Residue replacements in a minibinder against a DUF2158 domain-containing protein

Target, DUF2158 domain-containing protein: MTDTTTDTIPATTFSPGDVVMVKSGGPAMTVTAIIADLATLVWFAEEEEVFRIEELPSVALIAVDFDEDDDDAEEPEAEEPEDD

Starting minibinder: SNYYYRLRRQKRTLIRVIYLLKENLGMPEKEARRLIRMVRRAKDEEELKRVRRKVKDVADELVERIREARLAAAQ

The two are predicted to dock like this:
Amino acid sequence: MTDTTTDTIPATTFSPGDVVMVKSGGPAMTVTAIIADLATLVWFAEEEEVFRIEELPSVALIAVDFDEDDDDAEEPEAEEPEDD
Amino acid sequence: SNYYYRLRRQKRTLIRVIYLLKENLGMPEKEARRLIRMVRRAKDEEELKRVRRKVKDVADELVERIREARLAAAQ
């Protein structure tokens, strides 16, 4: 897969605190460290209620954009402020 | 017997999580030492589960603060 893509890839680099997931799927994970191309990831496995730690190549990861300024562009414009 | 090895492995993992939070995500050293002491003192899985929940709460707050700081810096 030649992605690519972009020959000048702007940001496959992650920083501590970023939330990512494996490109093929899986839980959201927090980057805690990056050394060379290897990210140390931590997440809380809710079903088992334990932390997991993995080390995966950054190329296997994709950012999870938690879009907080989305405004929910469609906030319901419910004409009423609350639900009545 | 397997129980004791599993508990020790779970503690080791949690201590490593606390260390990563302290070194890389800004957890204060005093808080990290307190959490590690709680992990080491946990006598069984139920006590360790409570400590893990506390660590998770701290981790969530740290991640949220980093996210907020990045949003502010992007202005």

The structures and binding effects reported here, however plausible, were only computed and never measured.

In round 1, swapping in Leu14→Arg/Val55→Tyr/Arg67→Lys gave a far weaker predicted binder than the starting design, which remained the incumbent. Binder Leu14 on helix 1 and Val55 on helix 3 had both rested against target Phe51, while Arg67 only grazed target Phe66. The variant could not be placed reliably on the target. A charge and a bulky ring may have been too much for the nonpolar patch around Phe51.

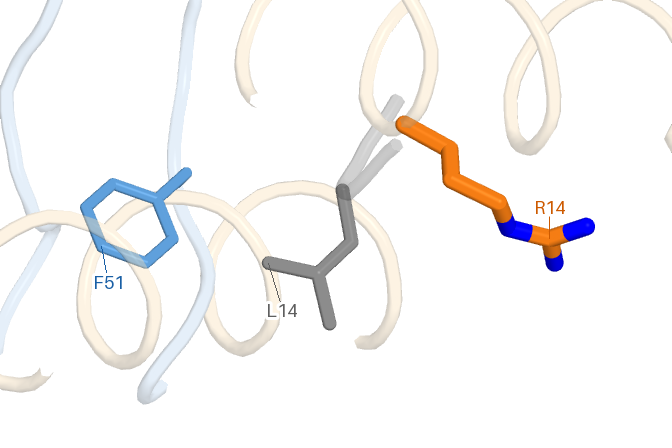
Leu14→Arg near target Phe51, overlaid on the earlier pose, with the old side chain gray, the new one orange and the target residue blue. In every panel, a dashed line is a polar contact in that particular model; the discussion ignores those that don't recur across predictions.

In round 2, Asn24→Gln/Arg67→Lys/Leu71→Met in the binder was predicted to strongly disfavor binding. Asn24 had lain against target Thr32 and hydrogen bonded to its backbone, whereas Leu71 had no lasting contact. No dependable complex emerged. Lengthening the amide side chain could have displaced that bond, but its effect was not separable from the other replacements.

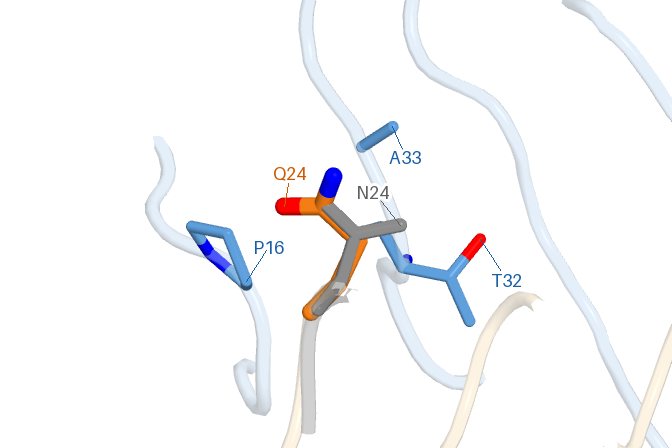
Asn24→Gln with target Pro16, Thr32 and Ala33.

Our calculations for round 3 indicated that Leu20→Thr/Leu71→Asn greatly disfavored complex formation. Binder Leu20 had reached from helix 1 across target Thr32, Thr40 and Ile53, and the variant had no well-defined binding position. Threonine, shorter and more polar, probably could not cover these strand residues as leucine did.

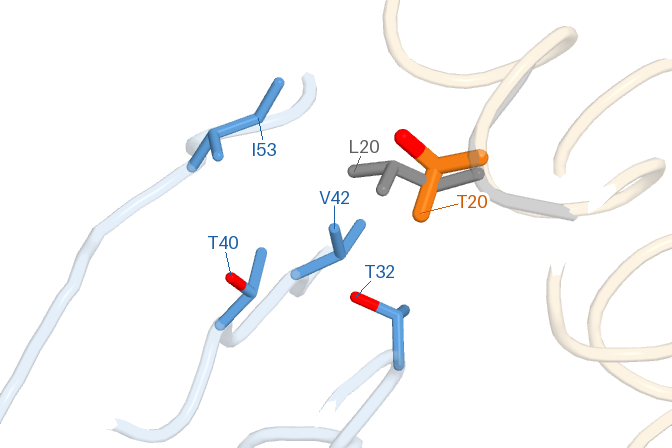
Leu20→Thr with target Thr32, Thr40, Val42 and Ile53.

According to the structural model in round 4, Val55→Ser/Arg70→Asp/Leu71→Arg decreased binding. Binder Arg70 had formed a salt bridge with target Asp18 and a hydrogen bond to the backbone of target Pro16. Asp70 instead put a negative charge beside Asp18, a likely repulsion. Ser55 scarcely reached target Phe51, and Arg71 found no steady partner. Binder Leu25 gained contact with target Thr32, but that residue lost its packing with Leu20 and its hydrogen bond with Asn24.

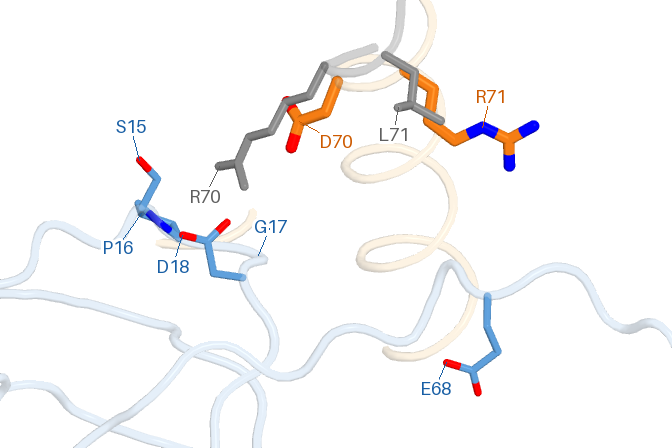
Arg70→Asp/Leu71→Arg with target Ser15, Pro16, Gly17, Asp18 and Glu68.

With Arg8→Gln/Arg70→Lys swapped in for round 5, the design ended up a stronger predicted binder and became the incumbent. Binder position 8 had no steady target contact before or after. Lys70 kept the bonds to target Pro16 and Asp18 and added a hydrogen bond to target Ser15. Its compact positive tip seemed to suit this loop, although the two replacements were not tested separately.

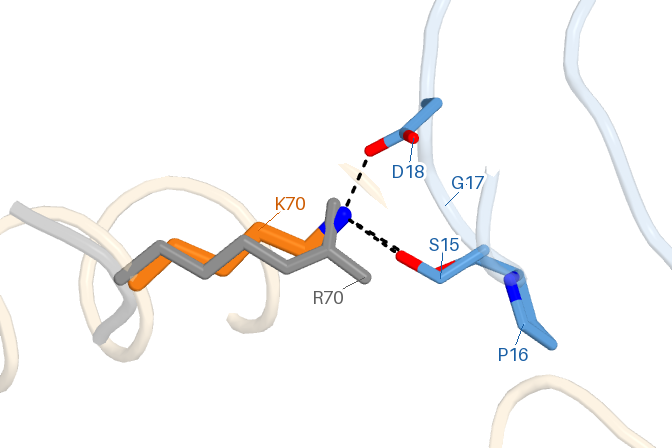
Arg70→Lys with target Ser15, Pro16, Gly17 and Asp18.

In round 6, Arg52→Asp/Ile66→Phe within the binding region heavily disfavored modelled binding. Binder Arg52 had hydrogen bonded to the backbone of target Glu49 and leaned on target Val50 and Phe51, while Ile66 sat over target Gly17. The variant's placement was uncertain. An acid near Glu49, or a large ring where the helix closely approached the target backbone, could have been responsible.

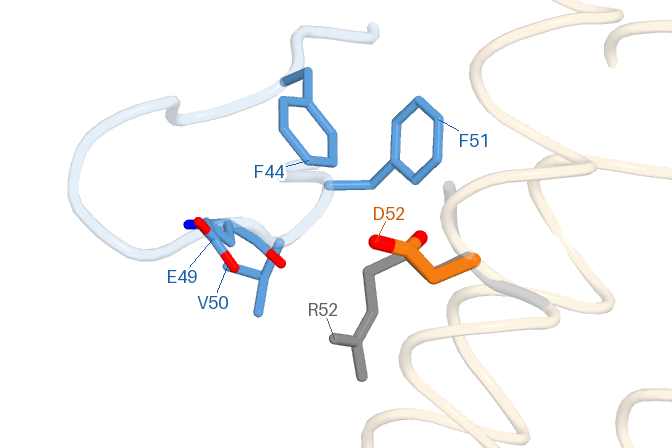
Arg52→Asp overlaid on the earlier pose, with target Phe44, Glu49, Val50 and Phe51.

Calculations in round 7 indicated that Asn24→Trp/Arg52→Phe/Lys56→Ile strongly disfavored complex formation. Three polar binder residues became hydrophobic at once, among them Lys56, which had lain against target Phe44 and Phe51. With no trustworthy arrangement to inspect, the cause stayed open, though the new shapes may have fitted poorly.

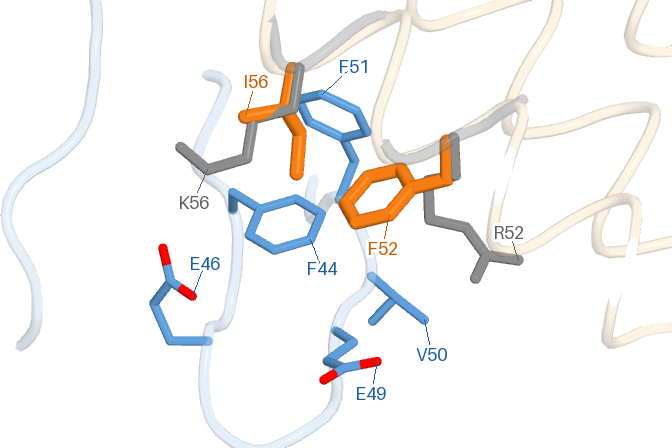
Arg52→Phe/Lys56→Ile overlaid on the earlier pose, with target Phe44, Glu46, Glu49, Val50 and Phe51.

In the model for round 8, Leu14→Phe/Arg16→Tyr sharply decreased binding. Binder Leu14 had touched target Phe51, and Arg16 had combined packing against target Ile53 with a salt bridge to target Glu55. The variant did not settle into a reliable pose. Tyrosine could not supply the charge, and two rings may have crowded helix 1 against the strands.

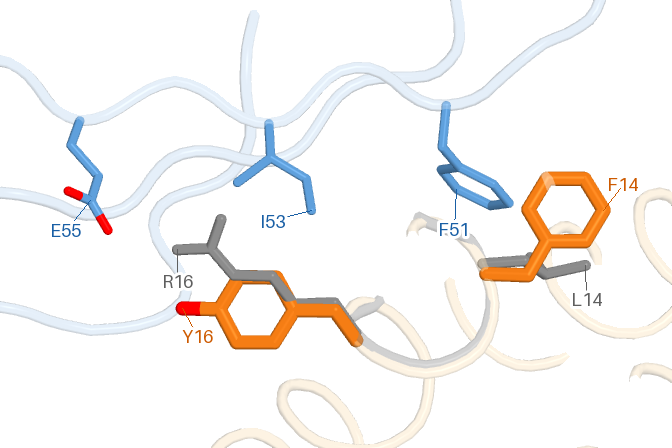
Leu14→Phe/Arg16→Tyr overlaid on the earlier pose, with target Phe51, Ile53 and Glu55.

Swapping in Arg16→Phe/Leu25→Phe in round 9 left a much weaker predicted binder. The charge at binder position 16 was again removed, and a ring replaced Leu25, which had nestled against target Pro16 and Thr32. Excess bulk was a possible cause, but the complex was too uncertain to show it.

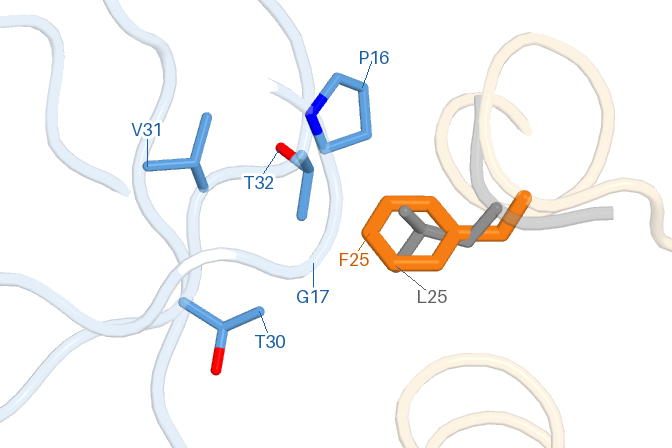
Leu25→Phe with target Pro16, Gly17, Thr30, Val31 and Thr32.

In round 10, Glu23→Asp/Ala59→His was predicted to strongly favor binding, and both replacements entered the incumbent. Neither binder position had held a steady contact, and Asp23 still had none. His59, however, reached from helix 3 to hydrogen bond with target Thr30 and pack against both Thr30 and Phe51. A ring with polar nitrogens plausibly suited this boundary between a hydroxyl and an aromatic surface. The pair prevailed even though binder Asn24 lost its backbone bond to target Thr32 and Arg67 lost contact with target Phe66.

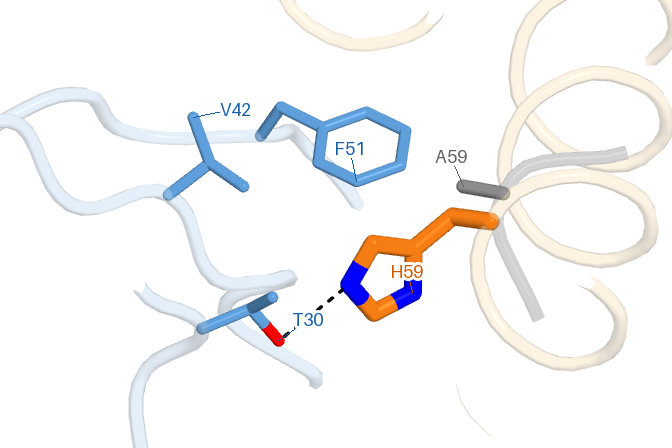
Ala59→His with target Thr30, Val42 and Phe51.

For round 11, our calculations indicated that Thr13→Val/Leu20→Phe greatly disfavored complex formation. Binder Thr13 had packed against target Ile53, whereas Val13 only brushed it and Phe51. Phe20 kept leucine's partners and added target Val42, but binder Arg16 lost its salt bridge to target Glu55. The larger ring may have shifted helix 1 at its neighbors' expense.

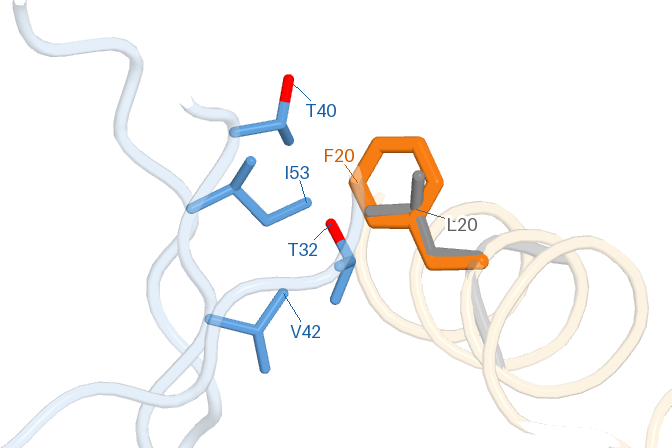
Leu20→Phe with target Thr32, Thr40, Val42 and Ile53.

According to the round 12 model, Lys56→Met/Lys70→Tyr decreased binding by a wide margin. Met56 still lay against target Phe44 and Phe51 but lacked lysine's salt bridge to target Glu46. Tyr70 gave up the bonds to target Ser15, Pro16 and Asp18. Removing positive charges that faced acidic loop residues was the likely cost.

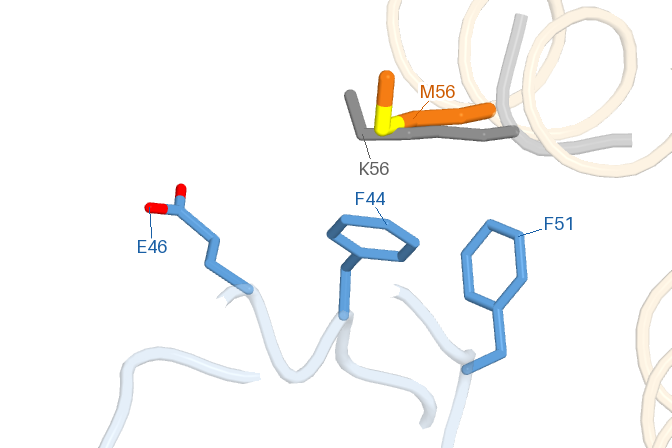
Lys56→Met with target Phe44, Glu46 and Phe51.

With Leu25→Tyr/Arg52→Met swapped in for round 13, the binder ended up far weaker in the prediction. Tyr25 spread over more of the target and hydrogen bonded to Thr30 and the Val31 backbone. Met52 retained only target Val50, dropping Phe44, Phe51 and the Glu49 backbone bond, while binder Lys49 gained packing against target Glu49. These mixed changes did not identify the cause, but they showed that new hydrogen bonds were no guarantee of a better design.

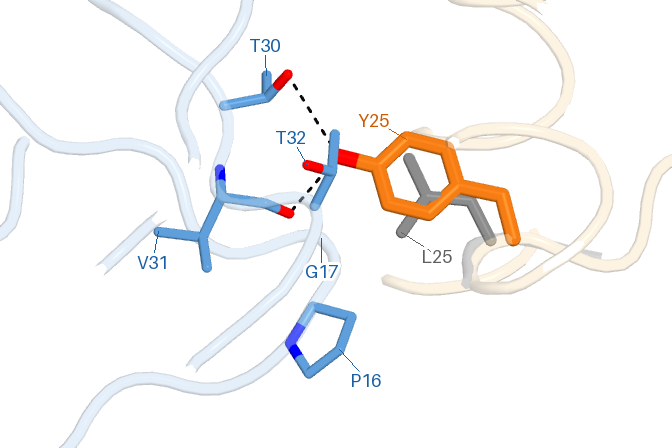
Leu25→Tyr with target Pro16, Gly17, Thr30, Val31 and Thr32.

In round 14, Arg16→Met/Lys56→Trp within the binding region strongly disfavored predicted binding. Met16 stayed against target Ile53, and Trp56 against target Phe44 and Phe51, but the salt bridges to target Glu55 and Glu46 disappeared. Binder His59 also lost contact with Phe51, suggesting that the large indole disturbed the packing nearby.

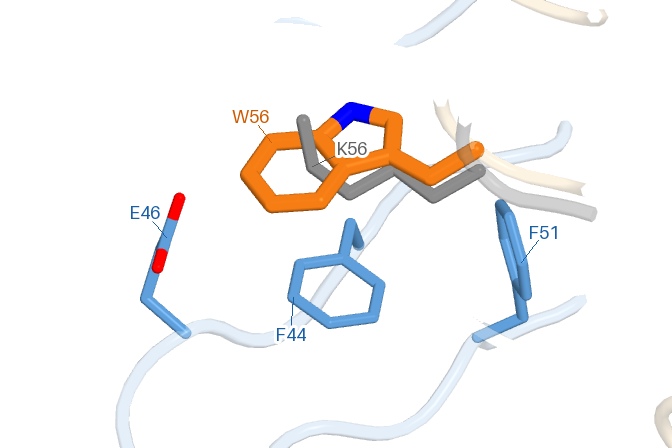
Lys56→Trp with target Phe44, Glu46 and Phe51.

The round 15 calculations indicated that Gln10→Ile/Arg16→Leu/Lys70→Ser disfavored complex formation. Binder position 10 remained without a steady partner. Leu16 kept target Ile53 but not Glu55, and Ser70 was apparently too short to reach the loop that lysine had held. Binder Arg52 also came away from target Phe44 and Phe51. The lost polar links offered a reasonable explanation.

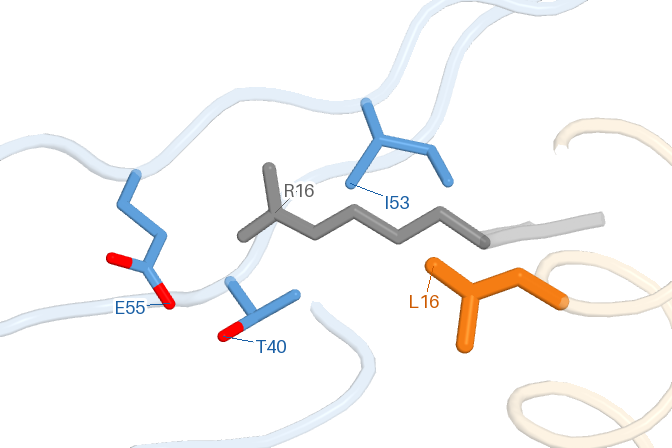
Arg16→Leu with target Thr40, Ile53 and Glu55.

According to the structural model, Val17→Thr/Asn24→Gln decreased binding in round 16. Binder Val17 had spanned target Phe51 and Ile53, while Thr17 touched only Phe51. Gln24 kept target Thr32 and added Ala33. Since threonine is close to valine in size, its hydroxyl may have been the difficulty on this hydrophobic surface, though Gln24 could also have contributed.

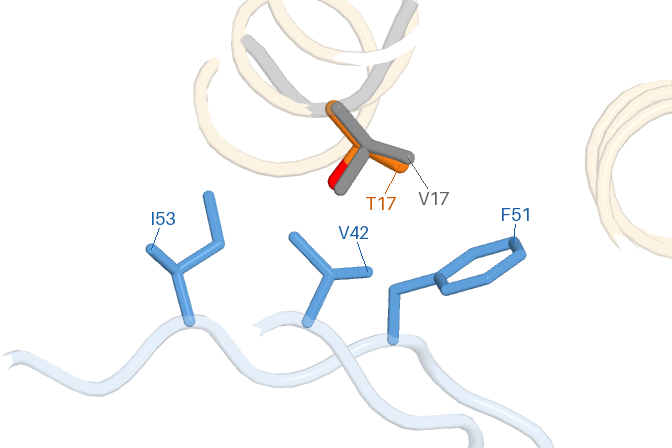
Val17→Thr with target Val42, Phe51 and Ile53.

Swapping in Arg52→Ala/Asp57→Arg/Leu71→Arg in round 17 produced a stronger predicted binder, which became the incumbent. Ala52 only skimmed target Phe44, Glu49 and Phe51, and neither new arginine held a steady contact. Binder Lys49 gained packing against target Glu49, while Leu20 lost target Ile53. The contacts did not explain the gain. A more positive binder may have complemented the acidic target at longer range.

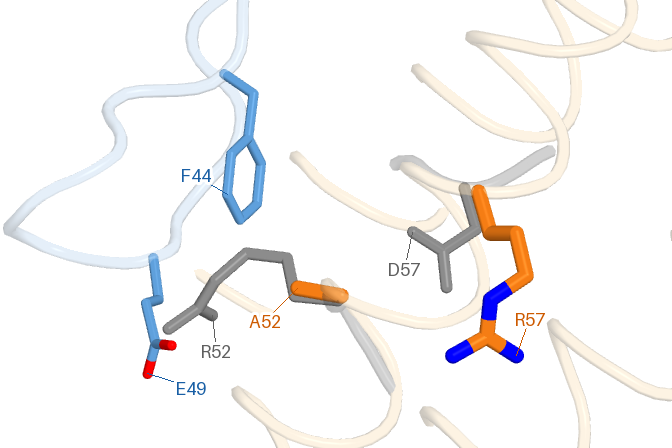
Arg52→Ala/Asp57→Arg with target Phe44 and Glu49, the old binder overlaid on the new pose.

In round 18, Leu25→Ala/Arg53→Lys within the binding region was predicted to disfavor binding. Lys53 preserved arginine's salt bridge to target Glu49 and also packed against it, whereas Ala25 no longer reached target Pro16. The lost hydrophobic contact seemed the likelier cause.

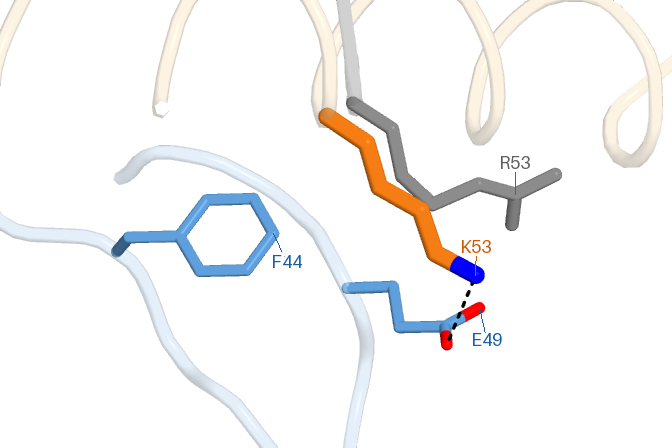
Arg53→Lys with target Phe44 and Glu49.

Our calculations in round 19 indicated that Ala52→Gln/Ile66→Val was roughly neutral toward complex formation, so the incumbent was retained. Gln52 lay against target Val50 and hydrogen bonded to the Phe51 backbone, and Val66 still covered target Gly17. Either both replacements mattered little or their effects offset each other.

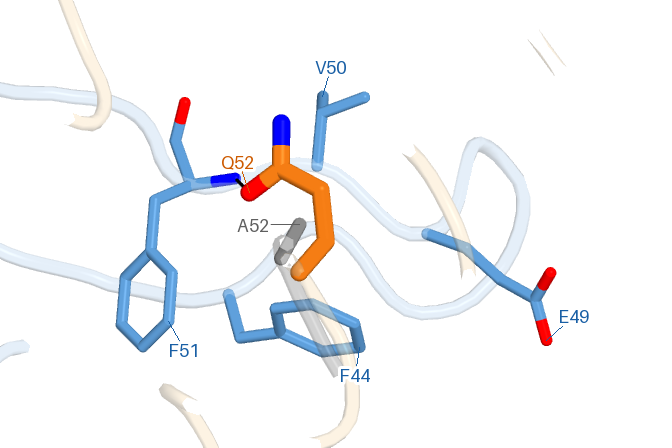
Ala52→Gln with target Phe44, Glu49, Val50 and Phe51.

The best design overall came from round 17 and carried Arg8→Gln/Glu23→Asp/Arg52→Ala/Asp57→Arg/Ala59→His/Arg70→Lys/Leu71→Arg. It was predicted to bind far better than the starting design, with a confidently modelled interface.

Final minibinder: SNYYYRLQRQKRTLIRVIYLLKDNLGMPEKEARRLIRMVRRAKDEEELKRVARKVKRVHDELVERIREAKRAAAQ

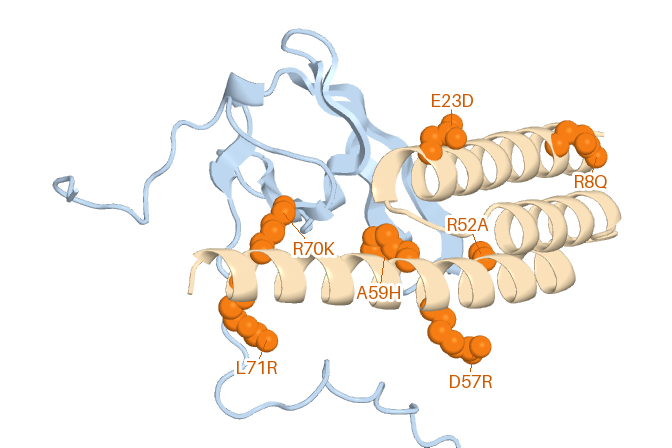
The final complex, with the target pale blue, the binder pale orange and side chains that differ from the start as orange spheres.

Taken together, the predictions favored modestly sized side chains over the target's strands: binder Leu14, Val17 and Val55 around target Phe51, Thr13 and Val17 against target Ile53, and Leu20 and Asn24 at target Thr32. Binder Leu25 and an aliphatic residue at 66 covered target Pro16 and Gly17. At binder position 59 they favored histidine, able both to pack and to hydrogen bond with target Thr30, although it was tested only alongside Asp23.

Around that core they favored long, positive side chains: Lys70 at target Ser15 and Asp18, Lys49 and Arg53 at target Glu49, Lys56 over target Phe44 and Phe51, and Arg16 along target Ile53. The last two kept their packing in the final model without their earlier salt bridges, and binder position 52 did not need a large residue. With the caution that every round combined replacements, the predictions argued against an acid facing target Asp18, removal of the charge at binder positions 16, 56 or 70, polar residues at 14, 17, 20 or 55, a trimmed side chain at 25, and large aromatic rings where smaller side chains already fitted.